The starting design is a 69-residue minibinder against an EthD domain-containing protein from Dothideomycetes.

Target sequence: MPNDPVSLATLSTLPSTYDPNKPVYMLNLWKYRKEASYRPEHAHLAGDACSGQEALGRYRAAIAPLHPPNTSVIFSSTVLAKILVAENEDWDFVAILKYETLEGFKKAIGSKEYREEVEPHRLAGLEDGRLIVLDKLE

Starting binder sequence: MSKEIKQKLLKGVLKMLEMLKDENGEIDYDNLADFDYLVTEEILPEATPEQRARLEEVIAGYREREAAR

Modelled complex:
Amino acid sequence: MPNDPVSLATLSTLPSTYDPNKPVYMLNLWKYRKEASYRPEHAHLAGDACSGQEALGRYRAAIAPLHPPNTSVIFSSTVLAKILVAENEDWDFVAILKYETLEGFKKAIGSKEYREEVEPHRLAGLEDGRLIVLDKLE
Amino acid sequence: MSKEIKQKLLKGVLKMLEMLKDENGEIDYDNLADFDYLVTEEILPEATPEQRARLEEVIAGYREREAAR
Repeated sequence: MPNDPVSLATLSTLPSTYDPNKPVYMLNLWKYRKEASYRPEHAHLAGDACSGQEALGRYRAAIAPLHPPNTSVIFSSTVLAKILVAENEDWDFVAILKYETLEGFKKAIGSKEYREEVEPHRLAGLEDGRLIVLDKLE
Repeated sequence: MSKEIKQKLLKGVLKMLEMLKDENGEIDYDNLADFDYLVTEEILPEATPEQRARLEEVIAGYREREAAR
């Protein structure tokens, strides 16, 4: 499910067009829980009771130091309206981040610190989410 | 949440603000969606007076931009 701990297994098989020296772009689609729900093993990270959106604020703060050099936010927004979506598709927040390399992204997200101190905030705050690696067309 | 964790979150918010600066060193408010949810009552006490003033200024600027639409 999209709200499980991140697995990088799908990145072991990449299209033949993959260029390890090109930047990649990460599409983030988030649907917040109304109330954040921290797992019992993550209770030390929970702080005051908060909304899912507030927990994602903690997540964004926690992940920022792990980003590799020259990582940037290309675009971020809330959702104004839906014109053509799947029936149960409903997103609150959209962001695209640029990473200089896929390997830099994998190191950050695959780290023990991400898994133990960062990801718990995302698991607590999101009802649903997507994390999709994009290759910019030239 | 411990004071140490709150301090880490504060450092993260400050790092995120650096990531949102444009080429001129100005905050790109177009990419600052949901900023109100980054700076909370739980981390503001960990900020120095200078850091708090900076964070509150950014929050106010963001809110003014949203209100002017």

Every structure and every effect on binding described here is computed, and none is measured.

The binder lays two helices against a largely helical face of the target. At its N-terminus, M1 rests on target A46, G47 and R58. Along the first helix, I5 meets target H44 and L45, K8 forms a salt bridge with target E117, and L9, K15 and M19 follow the target's surface from A62 past A64 to H67 and T71. On the second helix, D34 hydrogen-bonds to target Q53, Y37 lies against target E54, and E42 pairs with target R58 while sitting near the like charge of target D48.

The first variant, L20K, replaces a first-helix leucine that only grazes target V73. With this mutation, the binder is predicted to hold the target less firmly. The lysine finds no lasting partner and the pose shifts, with binder L38 replacing Y37 against target E54. The leucine may help keep the helices in place through nonpolar packing that a charged side chain cannot supply.

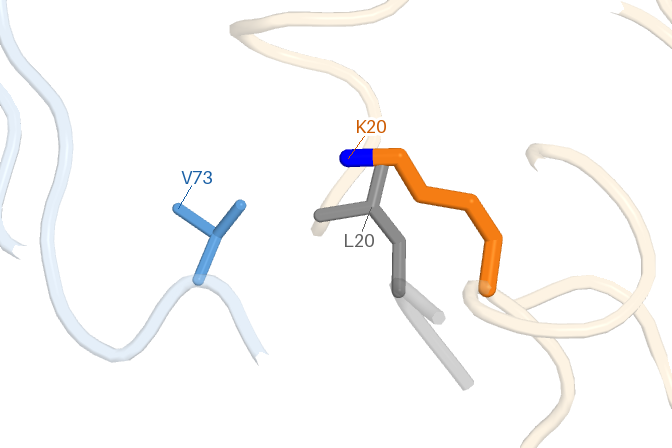
L20K beside target V73, with the old side chain in gray, the new one in orange and the target's residues in blue. Here and below, any dashes link polar atoms that lie close in one sampled model; only those that persist from model to model count as bonds in the text.

M16W enlarges a first-helix residue in light contact with target R60 and A64. When it is modeled, the complex is about as stable as before, so methionine stays. The tryptophan does settle against R60, but that closer contact brings no clear benefit.

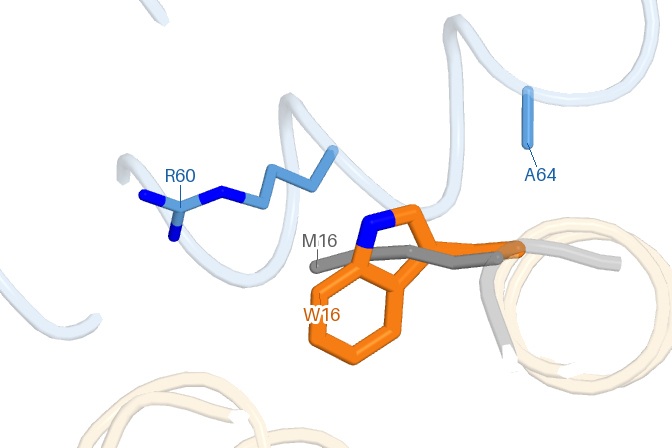
M16W with target R60 and A64.

L32F changes a binder loop residue that has no steady contact with the target. In the model it appears to enhance binding, and the variant becomes the best design so far. Phenylalanine makes no steady contact either, so the contacts do not explain the gain. The ring may support the loop leading into the second helix.

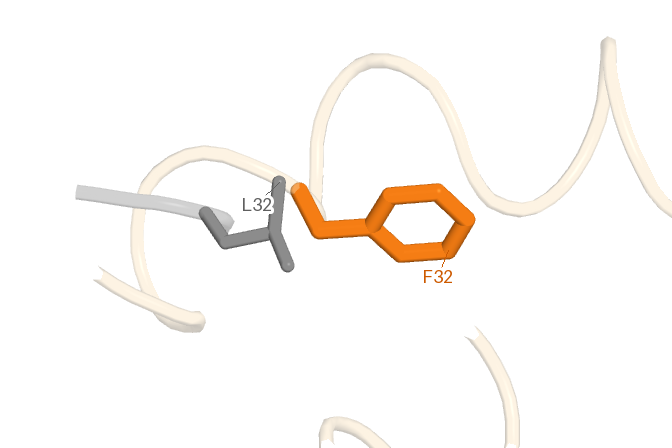
L32F, with the earlier binder superimposed on the new pose and no target residue close enough to show.

On the L32F background, D34E lengthens a second-helix acid that hydrogen-bonds to target Q53 and forms a salt bridge with target R60. With glutamate, the binder is predicted to hold the target far less firmly. The salt bridge survives, but the hydrogen bond gives way to simple packing, and binder M16 loses its contact with R60. Charge alone seems insufficient here, and the shorter aspartate probably places its carboxylate better.

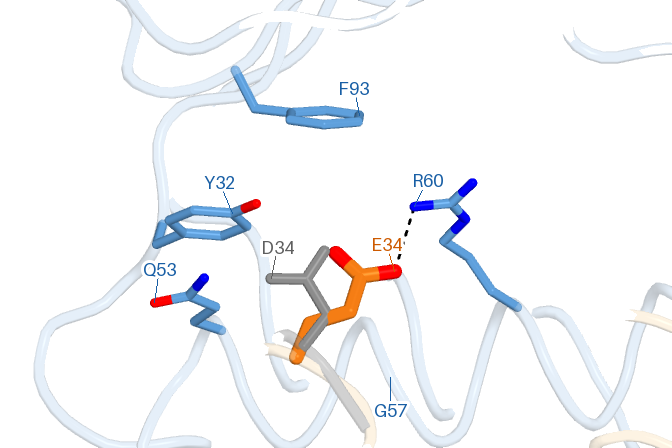
D34E among target Y32, Q53, G57, R60 and F93.

K11E reverses the charge of a first-helix residue with no regular partner on the target. The modeled complex is destabilized. The glutamate also stays out of contact, so any explanation is indirect. Added negative charge one turn from binder K8 could weaken the attraction to the acidic patch around target E117.

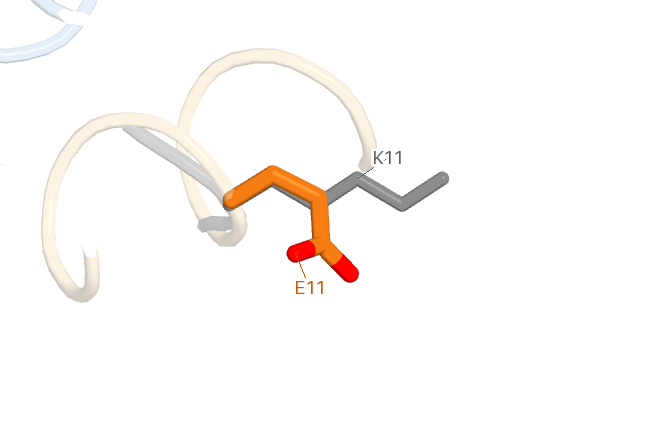
K11E, with no target residue near enough to draw.

T40V swaps a hydroxyl for a methyl group at a second-helix position that does not engage the target. The prediction is enhanced binding, and L32F/T40V becomes the best design so far, the base for what follows. The valine itself stays off the target. Elsewhere, binder M16 gains contact with target A61, binder N31 hydrogen-bonds to the backbone of target S76, and binder F35 reaches target L56, while binder L9 leaves target A62. A more hydrophobic residue may adjust the binder's internal packing and so seat these other side chains better.

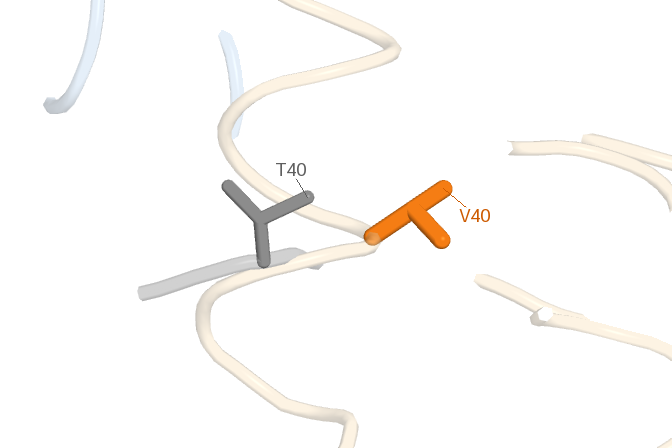
T40V, with the earlier binder overlaid on the new pose and no target residue within drawing range.

G12N adds a side chain where the binder's first helix skims target A61, A64 and P65. With asparagine, the binder is expected to hold the target much less firmly. The new residue presses against target A61, A62 and P65, and binder E42 loses its packing against target R58. Glycine probably allows a close approach that a polar amide, wedged against this nonpolar surface, disturbs.

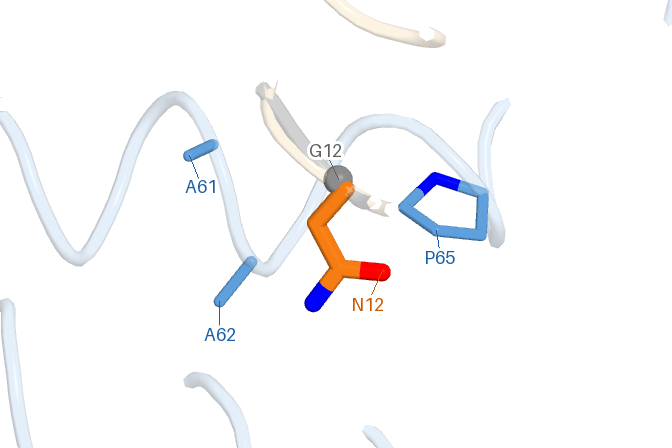
G12N facing target A61, A62 and P65.

D30L replaces a binder loop aspartate that brushes target S76. When this mutation is modeled, the complex is less stable. Leucine touches S76 just as lightly, and binder L9 regains target A62. These contacts do not account for the loss, though the loop may prefer a polar residue for its shape or solvation.

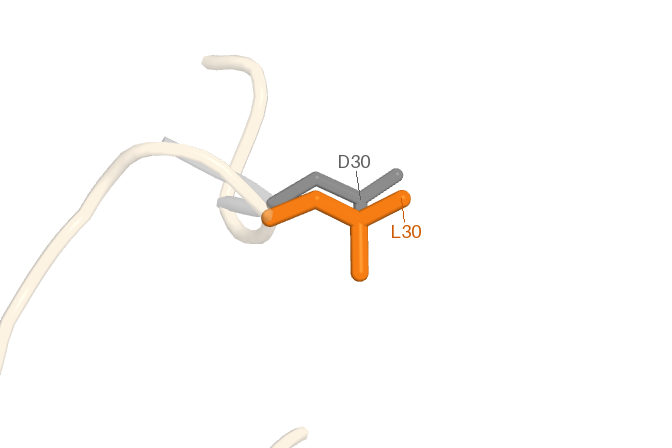
D30L in the binder loop, with no target residue drawn.

L38K puts a positive charge on the second helix, where leucine lies against target Q53 and E54. It appears to impair binding severely in the model. The lysine touches E54 without forming a salt bridge and no longer covers Q53. Binder N31 also loses its hydrogen bonds to target S76, and binder F35 leaves target Y32. A nearby acid is apparently not enough to repay the loss of nonpolar packing.

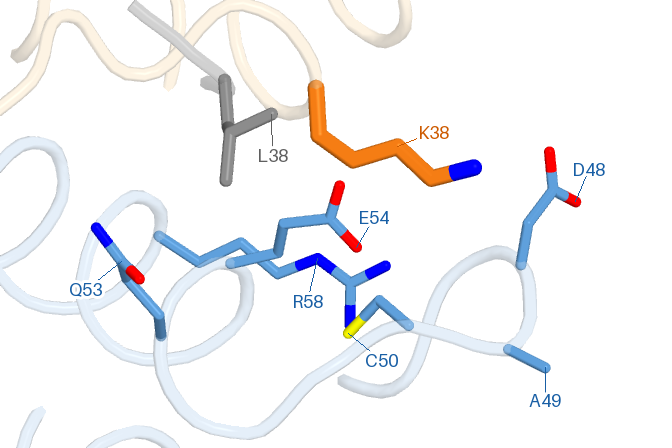
L38K near target D48, C50, Q53, E54 and R58.

K8L removes the first-helix lysine that, in the best design so far, forms salt bridges with target E113 and E117. With leucine there, the predicted hold on the target is far weaker. The new side chain has no steady partner, and the helix also loses contact between binder I5 and target H44 and between binder K15 and target P65. The charge pairing likely helps anchor this whole stretch.

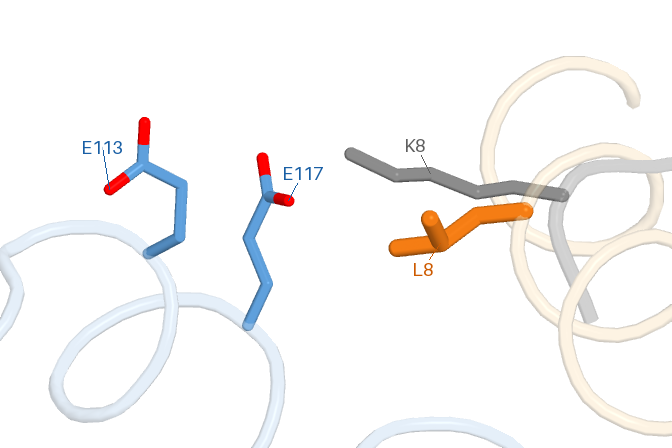
K8L opposite target E113 and E117.

L38F puts an aromatic ring in place of the binder leucine that covers target Q53 and E54. The modeled complex is essentially unaffected, and leucine is retained. Phenylalanine keeps only the E54 contact. Binder L9 gains target A62 and the backbone of binder N31 bonds to target R60, while binder M1 and E42 lose packing against target R58. Since lysine and phenylalanine both give up Q53, nonpolar character seems to matter more here than that particular contact.

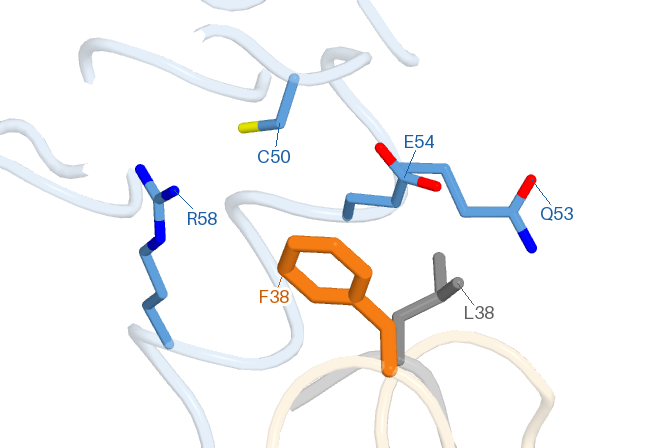
L38F with target C50, Q53, E54 and R58.

D36E extends a second-helix aspartate that forms a salt bridge with target R60. Modeling suggests that it greatly impairs binding. Despite the unchanged charge, glutamate keeps no steady target contact. Its neighbors rearrange: binder N31 and D34 gain hydrogen bonds to target R60 and Q53 respectively, binder L9 moves from target R58 to A62, and packing on target A61 and V73 is lost. The pairing with R60 probably depends on aspartate's exact reach.

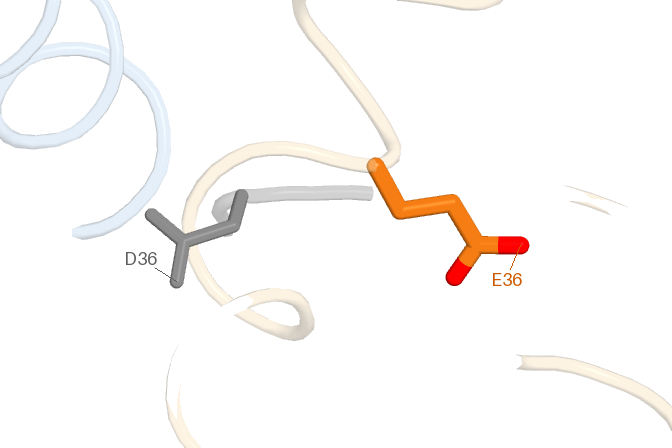
D36E, with the earlier binder superimposed on the new pose and no target residue close enough to show.

I5L moves the branch point of a first-helix side chain that sits on target H44 and L45. With leucine, the binder is predicted to hold the target about as firmly, and the mutation is not kept. Contact with L45 remains while that with H44 goes, as does the packing of binder M1 on target A46 and binder M16 on target A61. A similar aliphatic residue seems adequate here.

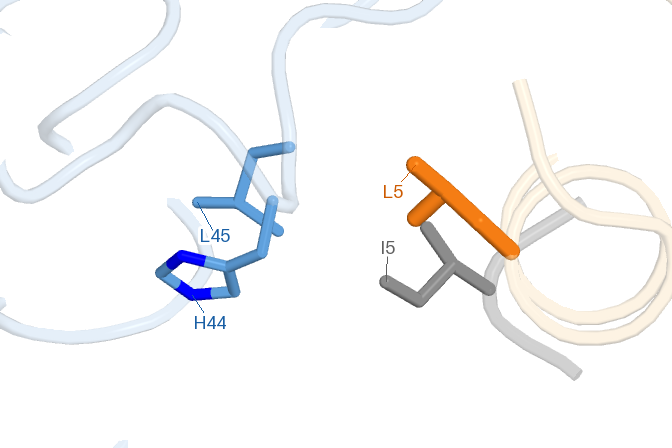
I5L against target H44 and L45.

N31G strips the side chain from a binder loop residue that lies against target V73 and S76 and hydrogen-bonds to both the backbone and side chain of S76. When it is modeled, the complex is strongly destabilized. Glycine makes only glancing contact with target R60 and S76, and binder M16 loses target A61. The amide likely fastens the loop to the target's strand, and glycine may also make the loop too flexible.

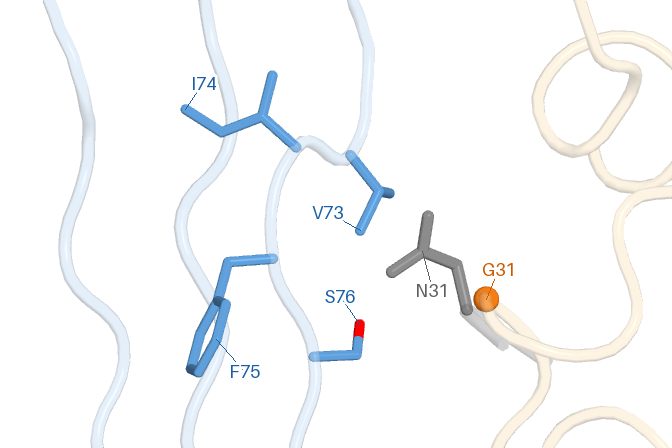
N31G alongside target V73, I74, F75 and S76.

M1W replaces the binder's terminal methionine, which rests on target A46 and R58 and shares a backbone hydrogen bond with A46. The computed effect is a large loss of binding. Tryptophan spreads over target L45, A46, G47 and R58 and bonds to the backbone of L45, but the A46 hydrogen bond disappears, as does the bond from binder N31 to the side chain of target S76. Accommodating the ring may displace the binder enough to disturb distant contacts.

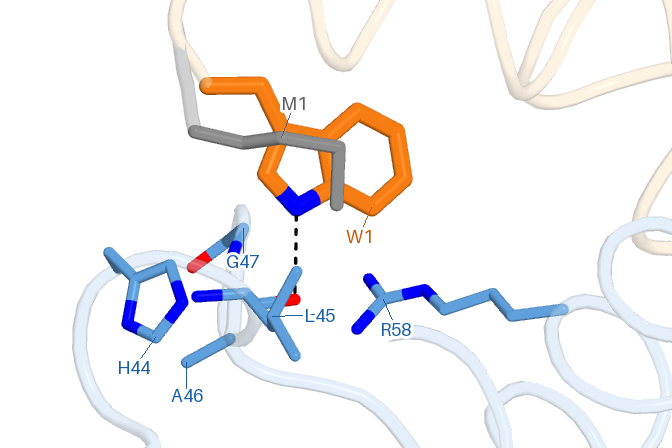
M1W with target H44, L45, A46, G47 and R58.

M19L shortens the first-helix side chain that meets target H67 and T71. With this mutation, the binder is expected to hold the target just as firmly, so the best design so far stands. Leucine reaches the same residues, which suggests that this target loop has no special need for methionine's sulfur or flexibility.

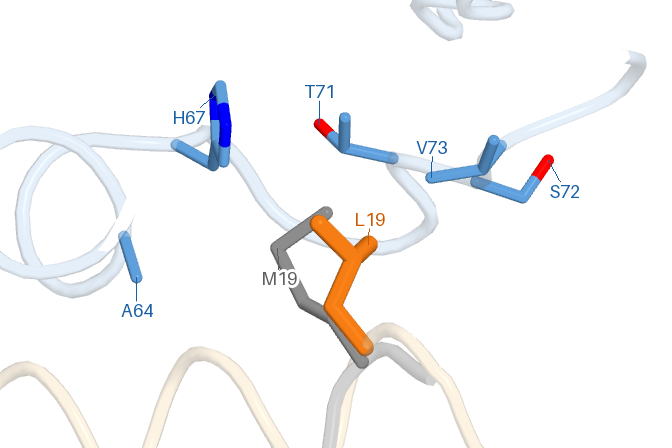
M19L near target A64, H67, T71, S72 and V73.

F35W enlarges the second-helix ring that occupies a pocket formed by target W30, Y32, Q53, L56, G57, R60 and F93. The modeled complex is much less stable. Tryptophan retains most of these neighbors and adds a hydrogen bond to Y32, but loses G57. Binder N31 also loses its bonds to target S76, and binder K15 leaves target P65. The pocket seems sized for phenylalanine, with a larger ring pushing the binder out of position.

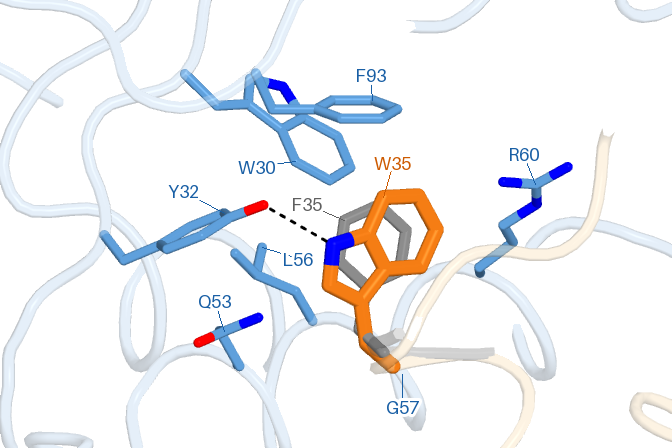
F35W surrounded by target W30, Y32, Q53, L56, G57, R60 and F93.

M19F places a ring where the binder's methionine touches target H67 and T71. In the model it appears to leave binding about the same, and it is not carried forward. Phenylalanine keeps those contacts and extends to target S72 and V73. Taken with M19L, this suggests a tolerant edge of the site, where covering more surface adds little.

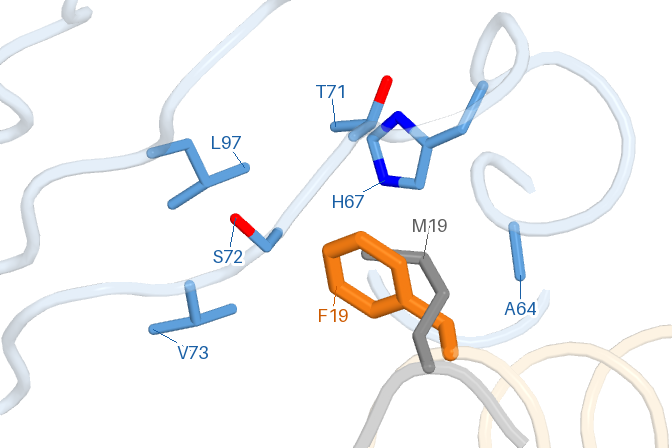
M19F near target H67, T71, S72, V73 and L97.

D36L exchanges the binder aspartate paired with target R60 for an uncharged side chain of similar shape. With leucine, the binder is predicted to hold the target far less firmly. The position loses steady target contact and, as with D36E, binder L9 moves from target R58 to A62 while packing on target A61 and V73 is lost. Together these variants suggest that both the charge and the short length of aspartate are needed.

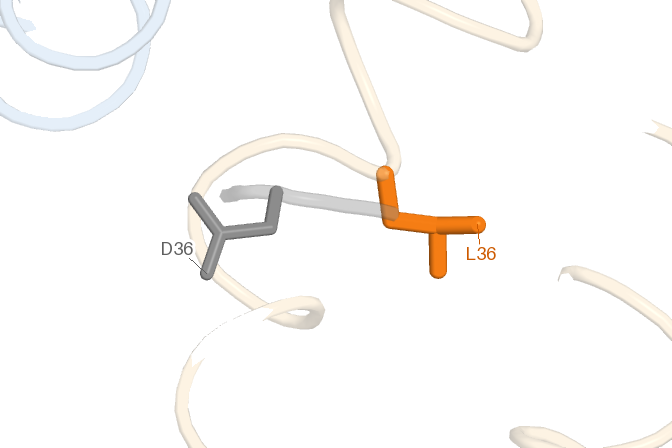
D36L, with the earlier binder overlaid on the new pose and no target residue near enough to draw.

The best design overall is L32F/T40V. It is predicted to bind far better than the starting design, and its interface is modeled with confidence.

Final binder sequence: MSKEIKQKLLKGVLKMLEMLKDENGEIDYDNFADFDYLVVEEILPEATPEQRARLEEVIAGYREREAAR

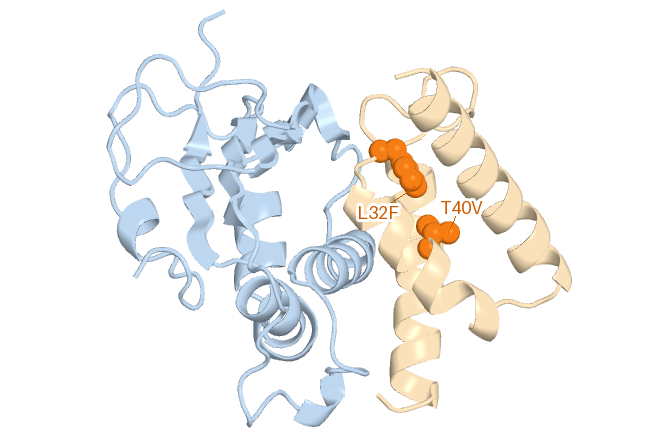
The whole final complex, with the target in pale blue, the binder in pale orange and the side chains from L32F/T40V as orange spheres.

The predictions favor a binder built around a closely fitted loop and second helix. On the binder, that means phenylalanine at 35 for the pocket lined by target W30, Y32, L56 and F93, asparagine at 31 to bond with target S76, and aspartate at 36 to pair with target R60. Aspartate is also preferred to glutamate at 34, although that comparison predates T40V and D34 is not among the final design's main contacts. Toward the N-terminus, the models favor methionine over tryptophan at 1, lysine at 8 for target E113 and E117, and glycine at 12 where the helix passes close to target A61 and P65.

Binder positions 5, 16, 19 and 38 accept the nonpolar alternatives tried, without a predicted gain. The gains come from F32 and V40, neither of which steadily touches the target, so residues that may support the interface from within the binder deserve attention. The predictions argue against lysine in place of the leucines at 20 and 38, glutamate at 11 and leucine at 30. They also argue against lengthening the aspartates at 34 and 36 or adding bulk at 1, 12 and 35, where even a new local contact comes with losses elsewhere in the interface.